Designing an antibody Fv against a SUI1 domain-containing protein

The target is a SUI1 domain-containing protein from a Marinimicrobia bacterium, possibly a single domain of it: MEEIPNREQNLRIHLDRKVGGKVLTVIRGYRGTSERLKELGKYLRSSCSTGGSVKNNEILIQGNFREKVRDLLQTKGYQAKLSGG

The starting Fv, with its heavy (H:) and light (L:) chains each numbered sequentially, is: VH: DVQLQESGPSLVKPSQTLSLTCSVTGDSIDKRSWSWIRKFPGNRLEYMGYVNESGNTFYNPSLKSRISITRDTSKNQYYLDLNSVTTEDTATYYCANKQGSYWGQGTLVTVSA VL: DIVLTQSPATLSVTPGNSVSLSCRASQSILVALHWYQQKSHESPRLLIKYAILRHSGIPSRFSGSGSGTDFTLSINSVETEDFGMYFCQQALGKNHTFGGGTKLEIK

Computed backbone of the complex, before any changes:
């Protein structure tokens, strides 16, 4: 999968509620290599001081960080929008 | 638009509990995190803590034994309780969303005998 | 604890000139730094979030830069309505601490 410039990405940030009251912030729509996605995931986890993972071409961040993640992605030049809003 | 308004007493006696209400309109409080911040005489701001969307709280360690932040989602309000106040707790108290994009007008609370 | 040190404490400027305000963190906070303006008898007003993102409705003469420990708020061509207090706030962890402020006053 080819890399595209960050400004051409159209990322969606969704809040996913899990069993037991847990909440995940999910970033969808990435187009590029899994290595670059994992780097972005690490950056977002560190910036939110929380855990998470990358799977199925999505970044999962533990907790509700939808707005923080949208802003962090914007500082890196991504187009990012909150889902459902 | 989201609007916040603080309400509560303007004068509290030492050793009593300072209790404030933040009324929120334009959004449901269970969808955001909400903070209390205070400004001392001399223009120093102190972050007091927050309540998140799940009702979990964080308190500034300097206040942990005295502070409680709670909410009532049916009234769309959240609250500050600060126990055992002294004259050093005299400040303007603000409610705000955690991201800092919406603030109340602020309410001056004086702690005096 | 993350300490934010703002300098200078007071900055005198003639309207029309440009200024820079400094905020220094005691440890890296990545880009988790916000800037606020507070005028007398008003609530804080968010200017810049995450070091560089101008908040909605903020004039383009305000800009932010920096990452890690050193951050700058720049005001190009200061206007008379810009005088007041400026605060930085870190938002990396849970305790969103503030700097001590810089007073921007007319020279």
């Amino acid at each position: 999968m080819e890399e595209i410039p960050n400004r051409e990405q159209n990322l969606r940030i969704h809040l996913d509620r899990k069993v037991g009251g847990k909440v995940l912030t999910v970033i969808r729509g990435y187009r590029g290599t899994s290595e670059r996605l994992k780097e972005l995931g690490k950056y977002l986890r560190s910036s939110c001081s929380t855990g998470g993972s990358v799977k199925n071409n999505e970044i999962l961040i533990q907790g509700n960080f939808r707005e923080k993640v949208r802003d962090l992605l914007q500082t890196k030049g991504y187009q990012a929008k909150l889902s459902g809003g | 638009d989201v609007q916040l308004q603080e309400s509560g007493p303007s004068l509290v006696k030492p050793s009593q509990t300072l209790s404030l209400t933040c009324s929120v309109t334009g959004d449901s409080i269970d969808k955001r995190s909400w903070s209390w911040i205070r400004k001392f005489p001399g223009n120093r701001l102190e972050y007091m803590g927050y309540v998140n969307e799940s009702g979990n709280t964080f308190y500034n360690p300097s206040l942990k034994s005295r502070i409680s932040i709670t909410r009532d989602t049916s009234k769309n309000q959240y609250y500050l309780d600060l126990n055992s106040v002294t004259t050093e707790d005299t400040a303007t108290y603000y409610c705000a969303n955690k991201q800092g994009s919406y603030w109340g007008q602020g309410t001056l609370v004086t702690v005096s005998a | 604890d993350i300490v934010l040190t703002q300098s200078p404490a007071t900055l005198s400027v003639t309207p029309g000139n440009s200024v820079s305000l400094s905020c220094r963190a005691s440890q890296s906070i990545l880009v988790a730094l916000h800037w606020y303006q507070q005028k007398s008898h008003e609530s804080p007003r968010l200017l810049i979030k995450y070091a560089i993102l101008r908040h909605s409705g903020i004039p383009s003469r305000f800009s932010g830069s920096g990452s890690g420990t050193d951050f700058t708020l720049s005001i190009n061509s200061v206007e008379t309505e810009d005088f007041g207090m400026y605060f930085c706030q870190q938002a990396l962890g849970k305790n969103h601490t503030f700097g001590g402020g810089t007073k921007l006053e007319i020279k």

All structures and outcomes here are computed rather than measured, with each effect judged by comparing how a model rates the predicted interfaces.

What does H:Arg32Ile, in CDR-H1, do to the starting design?

Result: It is predicted to impair binding severely. H:Arg32 forms a salt bridge with target Glu67, and with isoleucine there the model cannot place the Fv reliably. A short hydrocarbon has neither the reach nor the charge to pair with glutamate, which probably explains the loss. The starting design remains the running best.

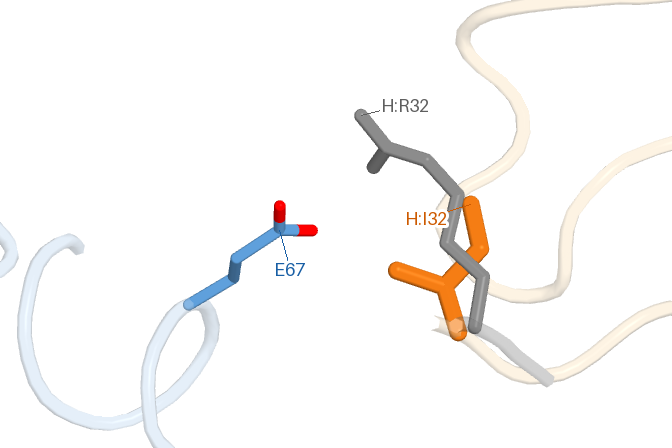
H:Arg32Ile is overlaid on the earlier pose near target Glu67, with the old side chain gray, the new one orange and the target blue. The close-ups each come from a single predicted structure, whose polar contacts are dashed; the text goes by what most predictions agree on, which may be fewer bonds.

How does L:Tyr50Arg + L:Leu53Ala, in CDR-L2, fare?

Result: This mutant is far less likely to bind, by the model. In the running best, L:Tyr50 rests against target Lys68, Asp71 and Leu72, while L:Leu53 covers Asp71, Gln74 and Thr75 on the same target helix. The mutant has no dependable pose. Trading a ring for a flexible cation and trimming leucine to a methyl group plausibly strips away packing, though the two effects cannot be separated.

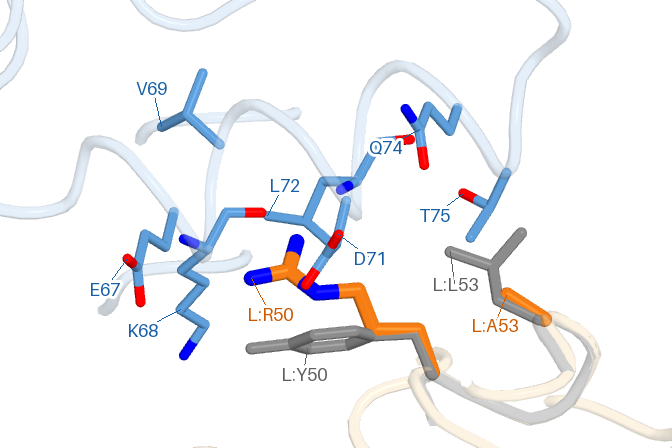
L:Tyr50Arg + L:Leu53Ala is overlaid on the earlier pose, with target residues including Lys68, Asp71, Leu72 and Thr75.

What about L:Ile52Asp + L:Leu53Tyr in the same loop?

Result: The pair is computed to be highly unfavorable. L:Ile52 originally touches target Thr75, which L:Leu53 also contacts, and the new contacts are too uncertain to describe. Aspartate may be costly to shield from water here, or tyrosine may be too bulky for the leucine's place.

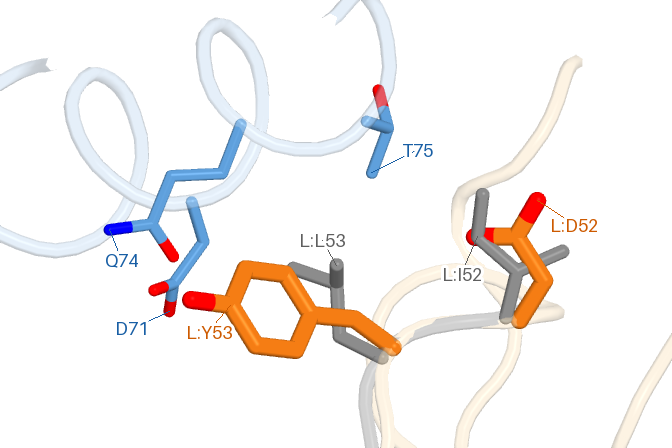
L:Ile52Asp + L:Leu53Tyr is overlaid on the earlier pose beside target Asp71, Gln74 and Thr75.

What happens with L:Leu30Val in CDR-L1?

Result: The mutant is inferior to the running best by the score. L:Leu30 lies against target Ser46 and Ser47, in another helix. The valine version is not docked with confidence, but a shorter side chain that branches next to the backbone may fail to reach those serines.

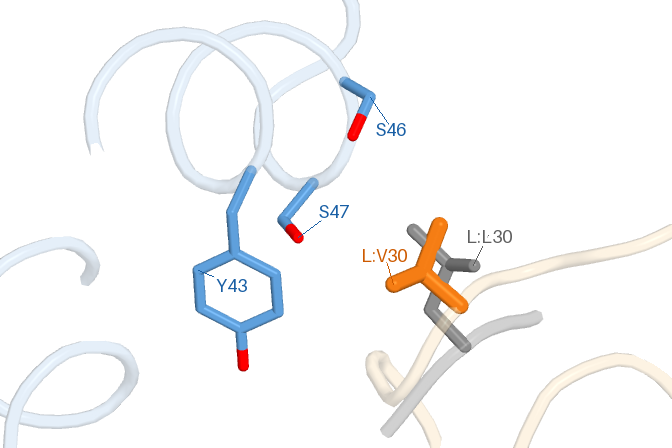
L:Leu30Val is shown with target Tyr43, Ser46 and Ser47.

How does L:Leu92Val, in CDR-L3, compare?

Result: The mutation is predicted to impair binding. L:Leu92 leans on target Ser47, and the model leaves the mutant's placement unsettled. Valine is also hydrophobic, so the length or shape of leucine seems to be what counts.

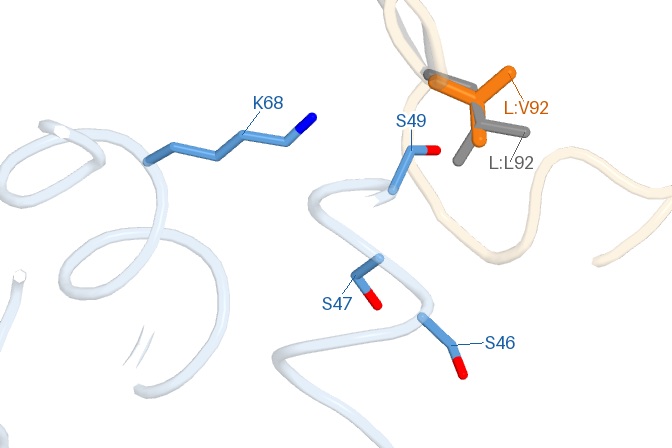
L:Leu92Val is shown with target Ser46, Ser47, Ser49 and Lys68.

What is the effect of H:Gln99Leu in CDR-H3?

Result: It is computed to be unfavorable. H:Gln99 sits against target Glu67 and hydrogen-bonds to it, whereas no reliable contacts emerge for leucine. Leucine cannot make that bond and presumably offers too little packing in exchange.

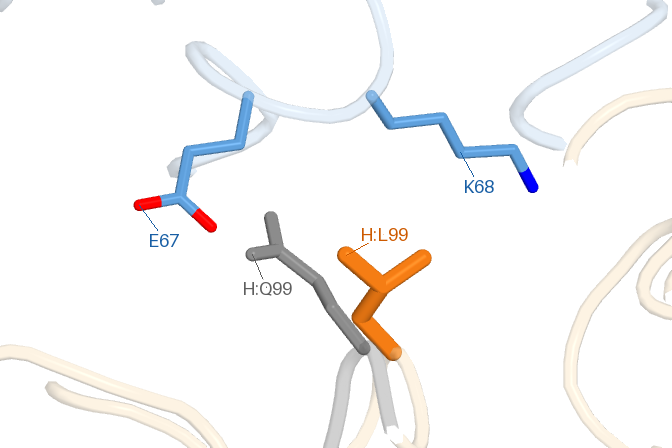
H:Gln99Leu is shown with target Glu67 and Lys68.

And H:Gln99Arg at the same position?

Result: By the model, this mutant is much less likely to bind than the running best. Arginine might seem able to turn the hydrogen bond with target Glu67 into a salt bridge, but no convincing complex is predicted. One possible reason is that target Lys68 and Arg70 are nearby and would repel an added positive charge.

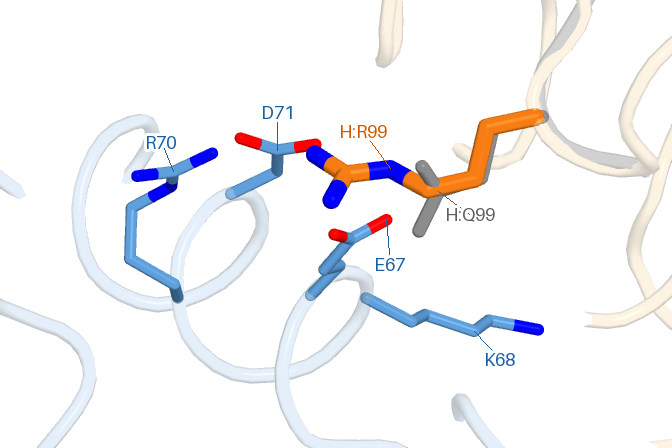
H:Gln99Arg is overlaid on the earlier pose among target Glu67, Lys68, Arg70 and Asp71.

What does H:Glu53Gln do in CDR-H2?

Result: It is predicted to impair binding greatly. H:Glu53 touches and hydrogen-bonds to Asn64 in a target loop, and the mutant's pose is uncertain. Glutamine has nearly the same shape and can still form hydrogen bonds, which suggests that the negatively charged carboxylate itself matters.

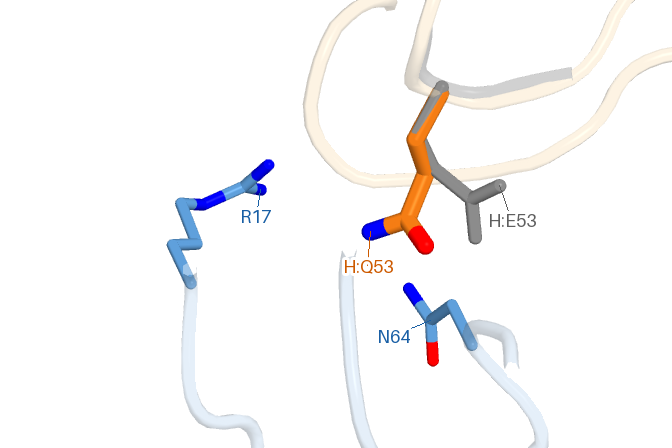
H:Glu53Gln is overlaid on the earlier pose near target Arg17 and Asn64.

How does L:Tyr50Phe, in CDR-L2, turn out?

Result: The mutant is far inferior by the score. Phenylalanine keeps the ring that meets target Lys68, Asp71 and Leu72, yet the model no longer settles on a binding mode. The hydroxyl appears important, although the tyrosine's modelled contacts show only packing and do not explain why.

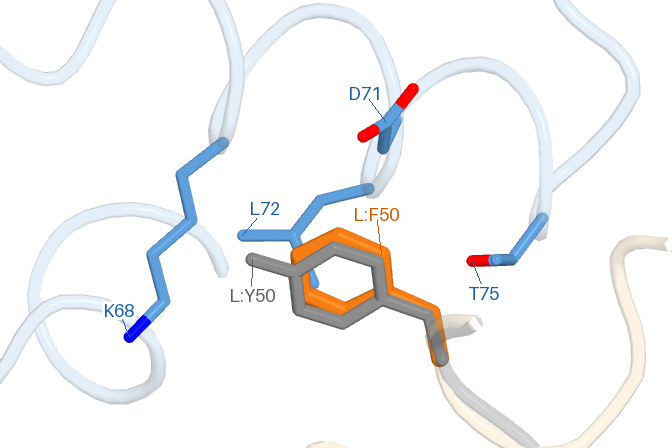
L:Tyr50Phe is overlaid on the earlier pose with target Lys68, Asp71, Leu72 and Thr75.

What follows from H:Glu53Thr in CDR-H2?

Result: This mutation is computed to be strongly unfavorable. Glutamate's hydrogen bond to target Asn64 gives way to an interface the model cannot define. Threonine is shorter, but glutamine keeps the length and also does badly, so the missing charge is the simpler explanation for both.

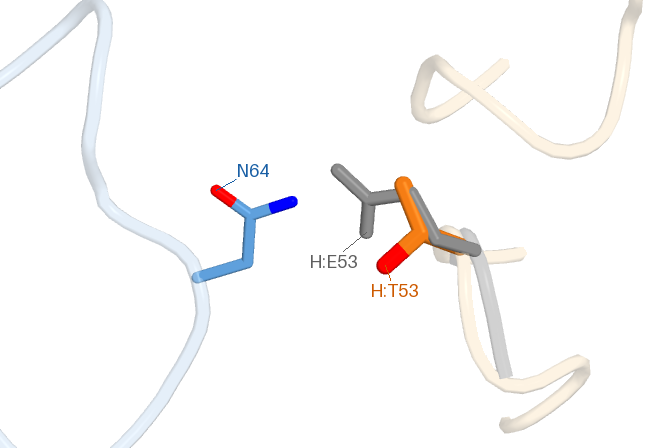
H:Glu53Thr is overlaid on the earlier pose beside target Asn64.

What about L:Leu30His in CDR-L1?

Result: The model rates this mutant less likely to bind than the running best. Histidine could in principle hydrogen-bond to target Ser46 or Ser47, where leucine rests, but there is no trustworthy pose to support that. Taken with valine, it suggests that leucine's particular nonpolar shape suits this spot.

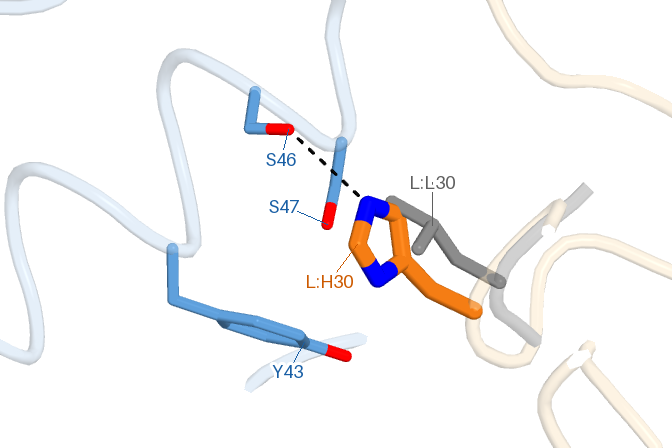
L:Leu30His is shown with target Tyr43, Ser46 and Ser47.

How does H:Lys98Leu + L:Ala91Leu, in CDR-H3 and CDR-L3, fare?

Result: The pair is predicted to improve binding, and this mutant becomes the running best. Neither lysine nor leucine at H:98 keeps a consistent contact with the target. At L:91, alanine and leucine make the same backbone hydrogen bond to target Lys68, so these contacts do not explain the gain. The leucines might steady the loops, or losing a positive charge might ease the approach to target Lys68, but neither mutation can be credited alone.

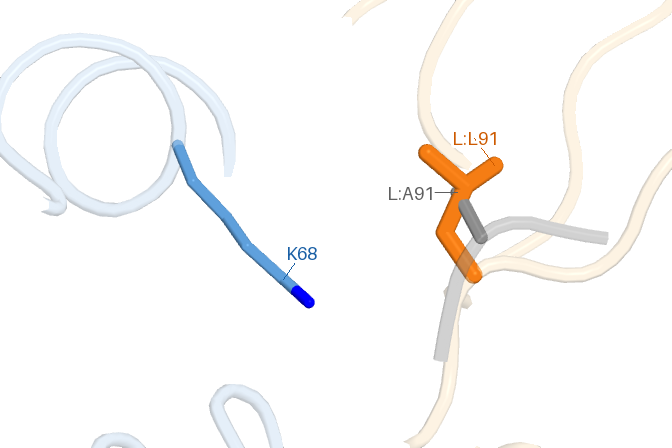
L:Ala91Leu is shown with target Lys68.

With both leucines carried forward, what does L:Tyr50Trp + L:Ile52Val do in CDR-L2?

Result: By the score, it is far inferior, and the running best is unchanged. The original residues together cover target Lys68, Asp71, Leu72 and Thr75, while their replacements cannot be placed with confidence. Tryptophan may crowd the helix, valine may fall short of target Thr75, or both.

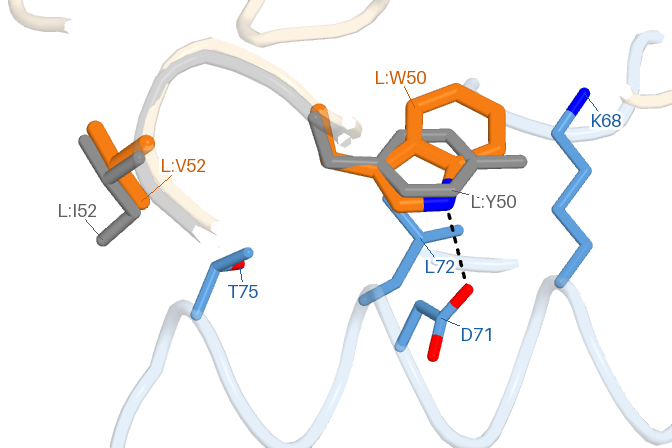
L:Tyr50Trp + L:Ile52Val is shown with target Lys68, Asp71, Leu72 and Thr75.

What happens with H:Gln99Tyr in CDR-H3?

Result: The mutant is far more likely to bind, by the model, and takes over as the running best. In the design carrying the two new leucines, H:Gln99 only grazes target Glu67 and Lys68, so there is little to lose. Tyrosine settles against target Lys68. A broad, uncharged ring can lie along lysine's hydrocarbon stem, which may be why it succeeds where the smaller leucine and the positive arginine do not. Those two are mutants of the starting design, however, so the comparison is imperfect.

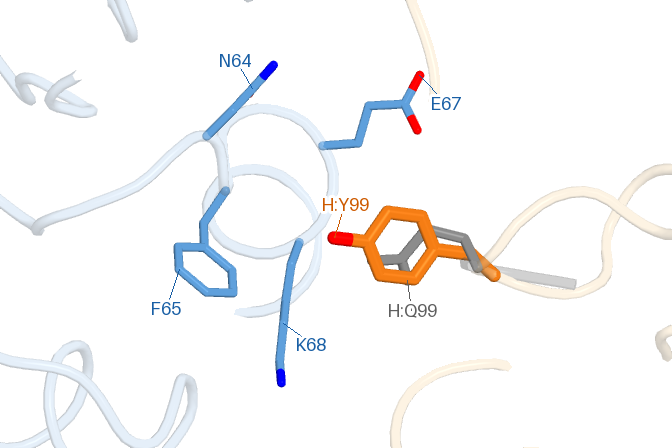
H:Gln99Tyr is shown with target Asn64, Phe65, Glu67 and Lys68.

With that tyrosine kept, what is the effect of L:Ala32Asn in CDR-L1?

Result: It is computed to be favorable, giving a new running best. L:Ala32 has no lasting contact with the target, whereas asparagine hydrogen-bonds to the backbone of target Ser47 and to target Lys68. Its amide can both donate and accept hydrogen bonds, and the gain probably comes from engaging both target helices from a previously unused position.

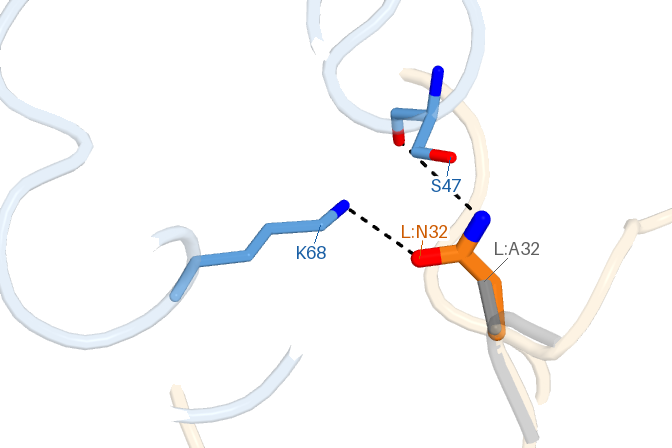
L:Ala32Asn is shown with target Ser47 and Lys68.

The best design overall carries H:Lys98Leu + H:Gln99Tyr + L:Ala32Asn + L:Ala91Leu and is far superior to the start by the score. Its sequence is: VH: DVQLQESGPSLVKPSQTLSLTCSVTGDSIDKRSWSWIRKFPGNRLEYMGYVNESGNTFYNPSLKSRISITRDTSKNQYYLDLNSVTTEDTATYYCANLYGSYWGQGTLVTVSA VL: DIVLTQSPATLSVTPGNSVSLSCRASQSILVNLHWYQQKSHESPRLLIKYAILRHSGIPSRFSGSGSGTDFTLSINSVETEDFGMYFCQQLLGKNHTFGGGTKLEIK

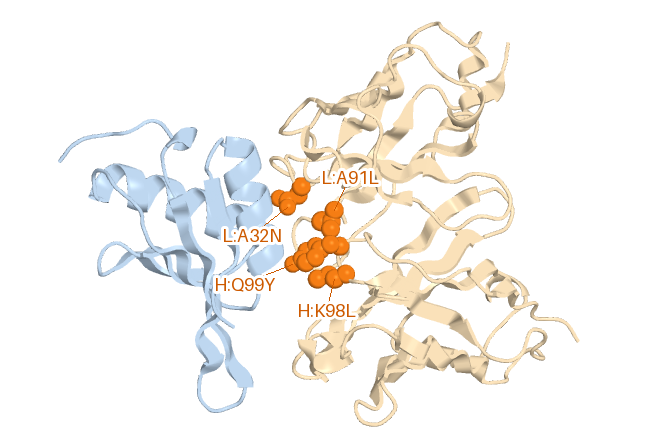
The whole final complex is shown with the target pale blue, the binder pale orange and the side chains that differ from the start as orange spheres.

What does this target want from a binder?

In the final interface, which is modelled with confidence, the predictions favor surrounding target Lys68 with aromatic rings and hydrogen-bond partners. L:Tyr50 and H:Tyr99 supply the rings, while L:Asn32 and the backbone of L:Leu91 supply the bonds. The leucines at H:98 and L:91 are supported only as a pair.

Around that center, they favor complementary charges: H:Arg32 for target Glu67, and H:Glu53 for target Arg17, a salt bridge that joins its hydrogen bond to target Asn64 in the final design. Framework L:Lys49 pairs with target Asp71 despite lying near target Arg70, and the backbone of L:Gly93 bonds to target Ser49, though neither position is tested. Large aliphatic side chains provide further packing, with L:Leu30 and L:Leu92 around target Ser47, and L:Ile52 and L:Leu53, changed only in double mutants, around target Thr75.

The predictions argue against removing the charge at H:32 or H:53, putting leucine or arginine at H:99, shortening the leucines at L:30 and L:92, or placing histidine at L:30. They also favor leaving CDR-L2 as it is, down to the hydroxyl of L:Tyr50.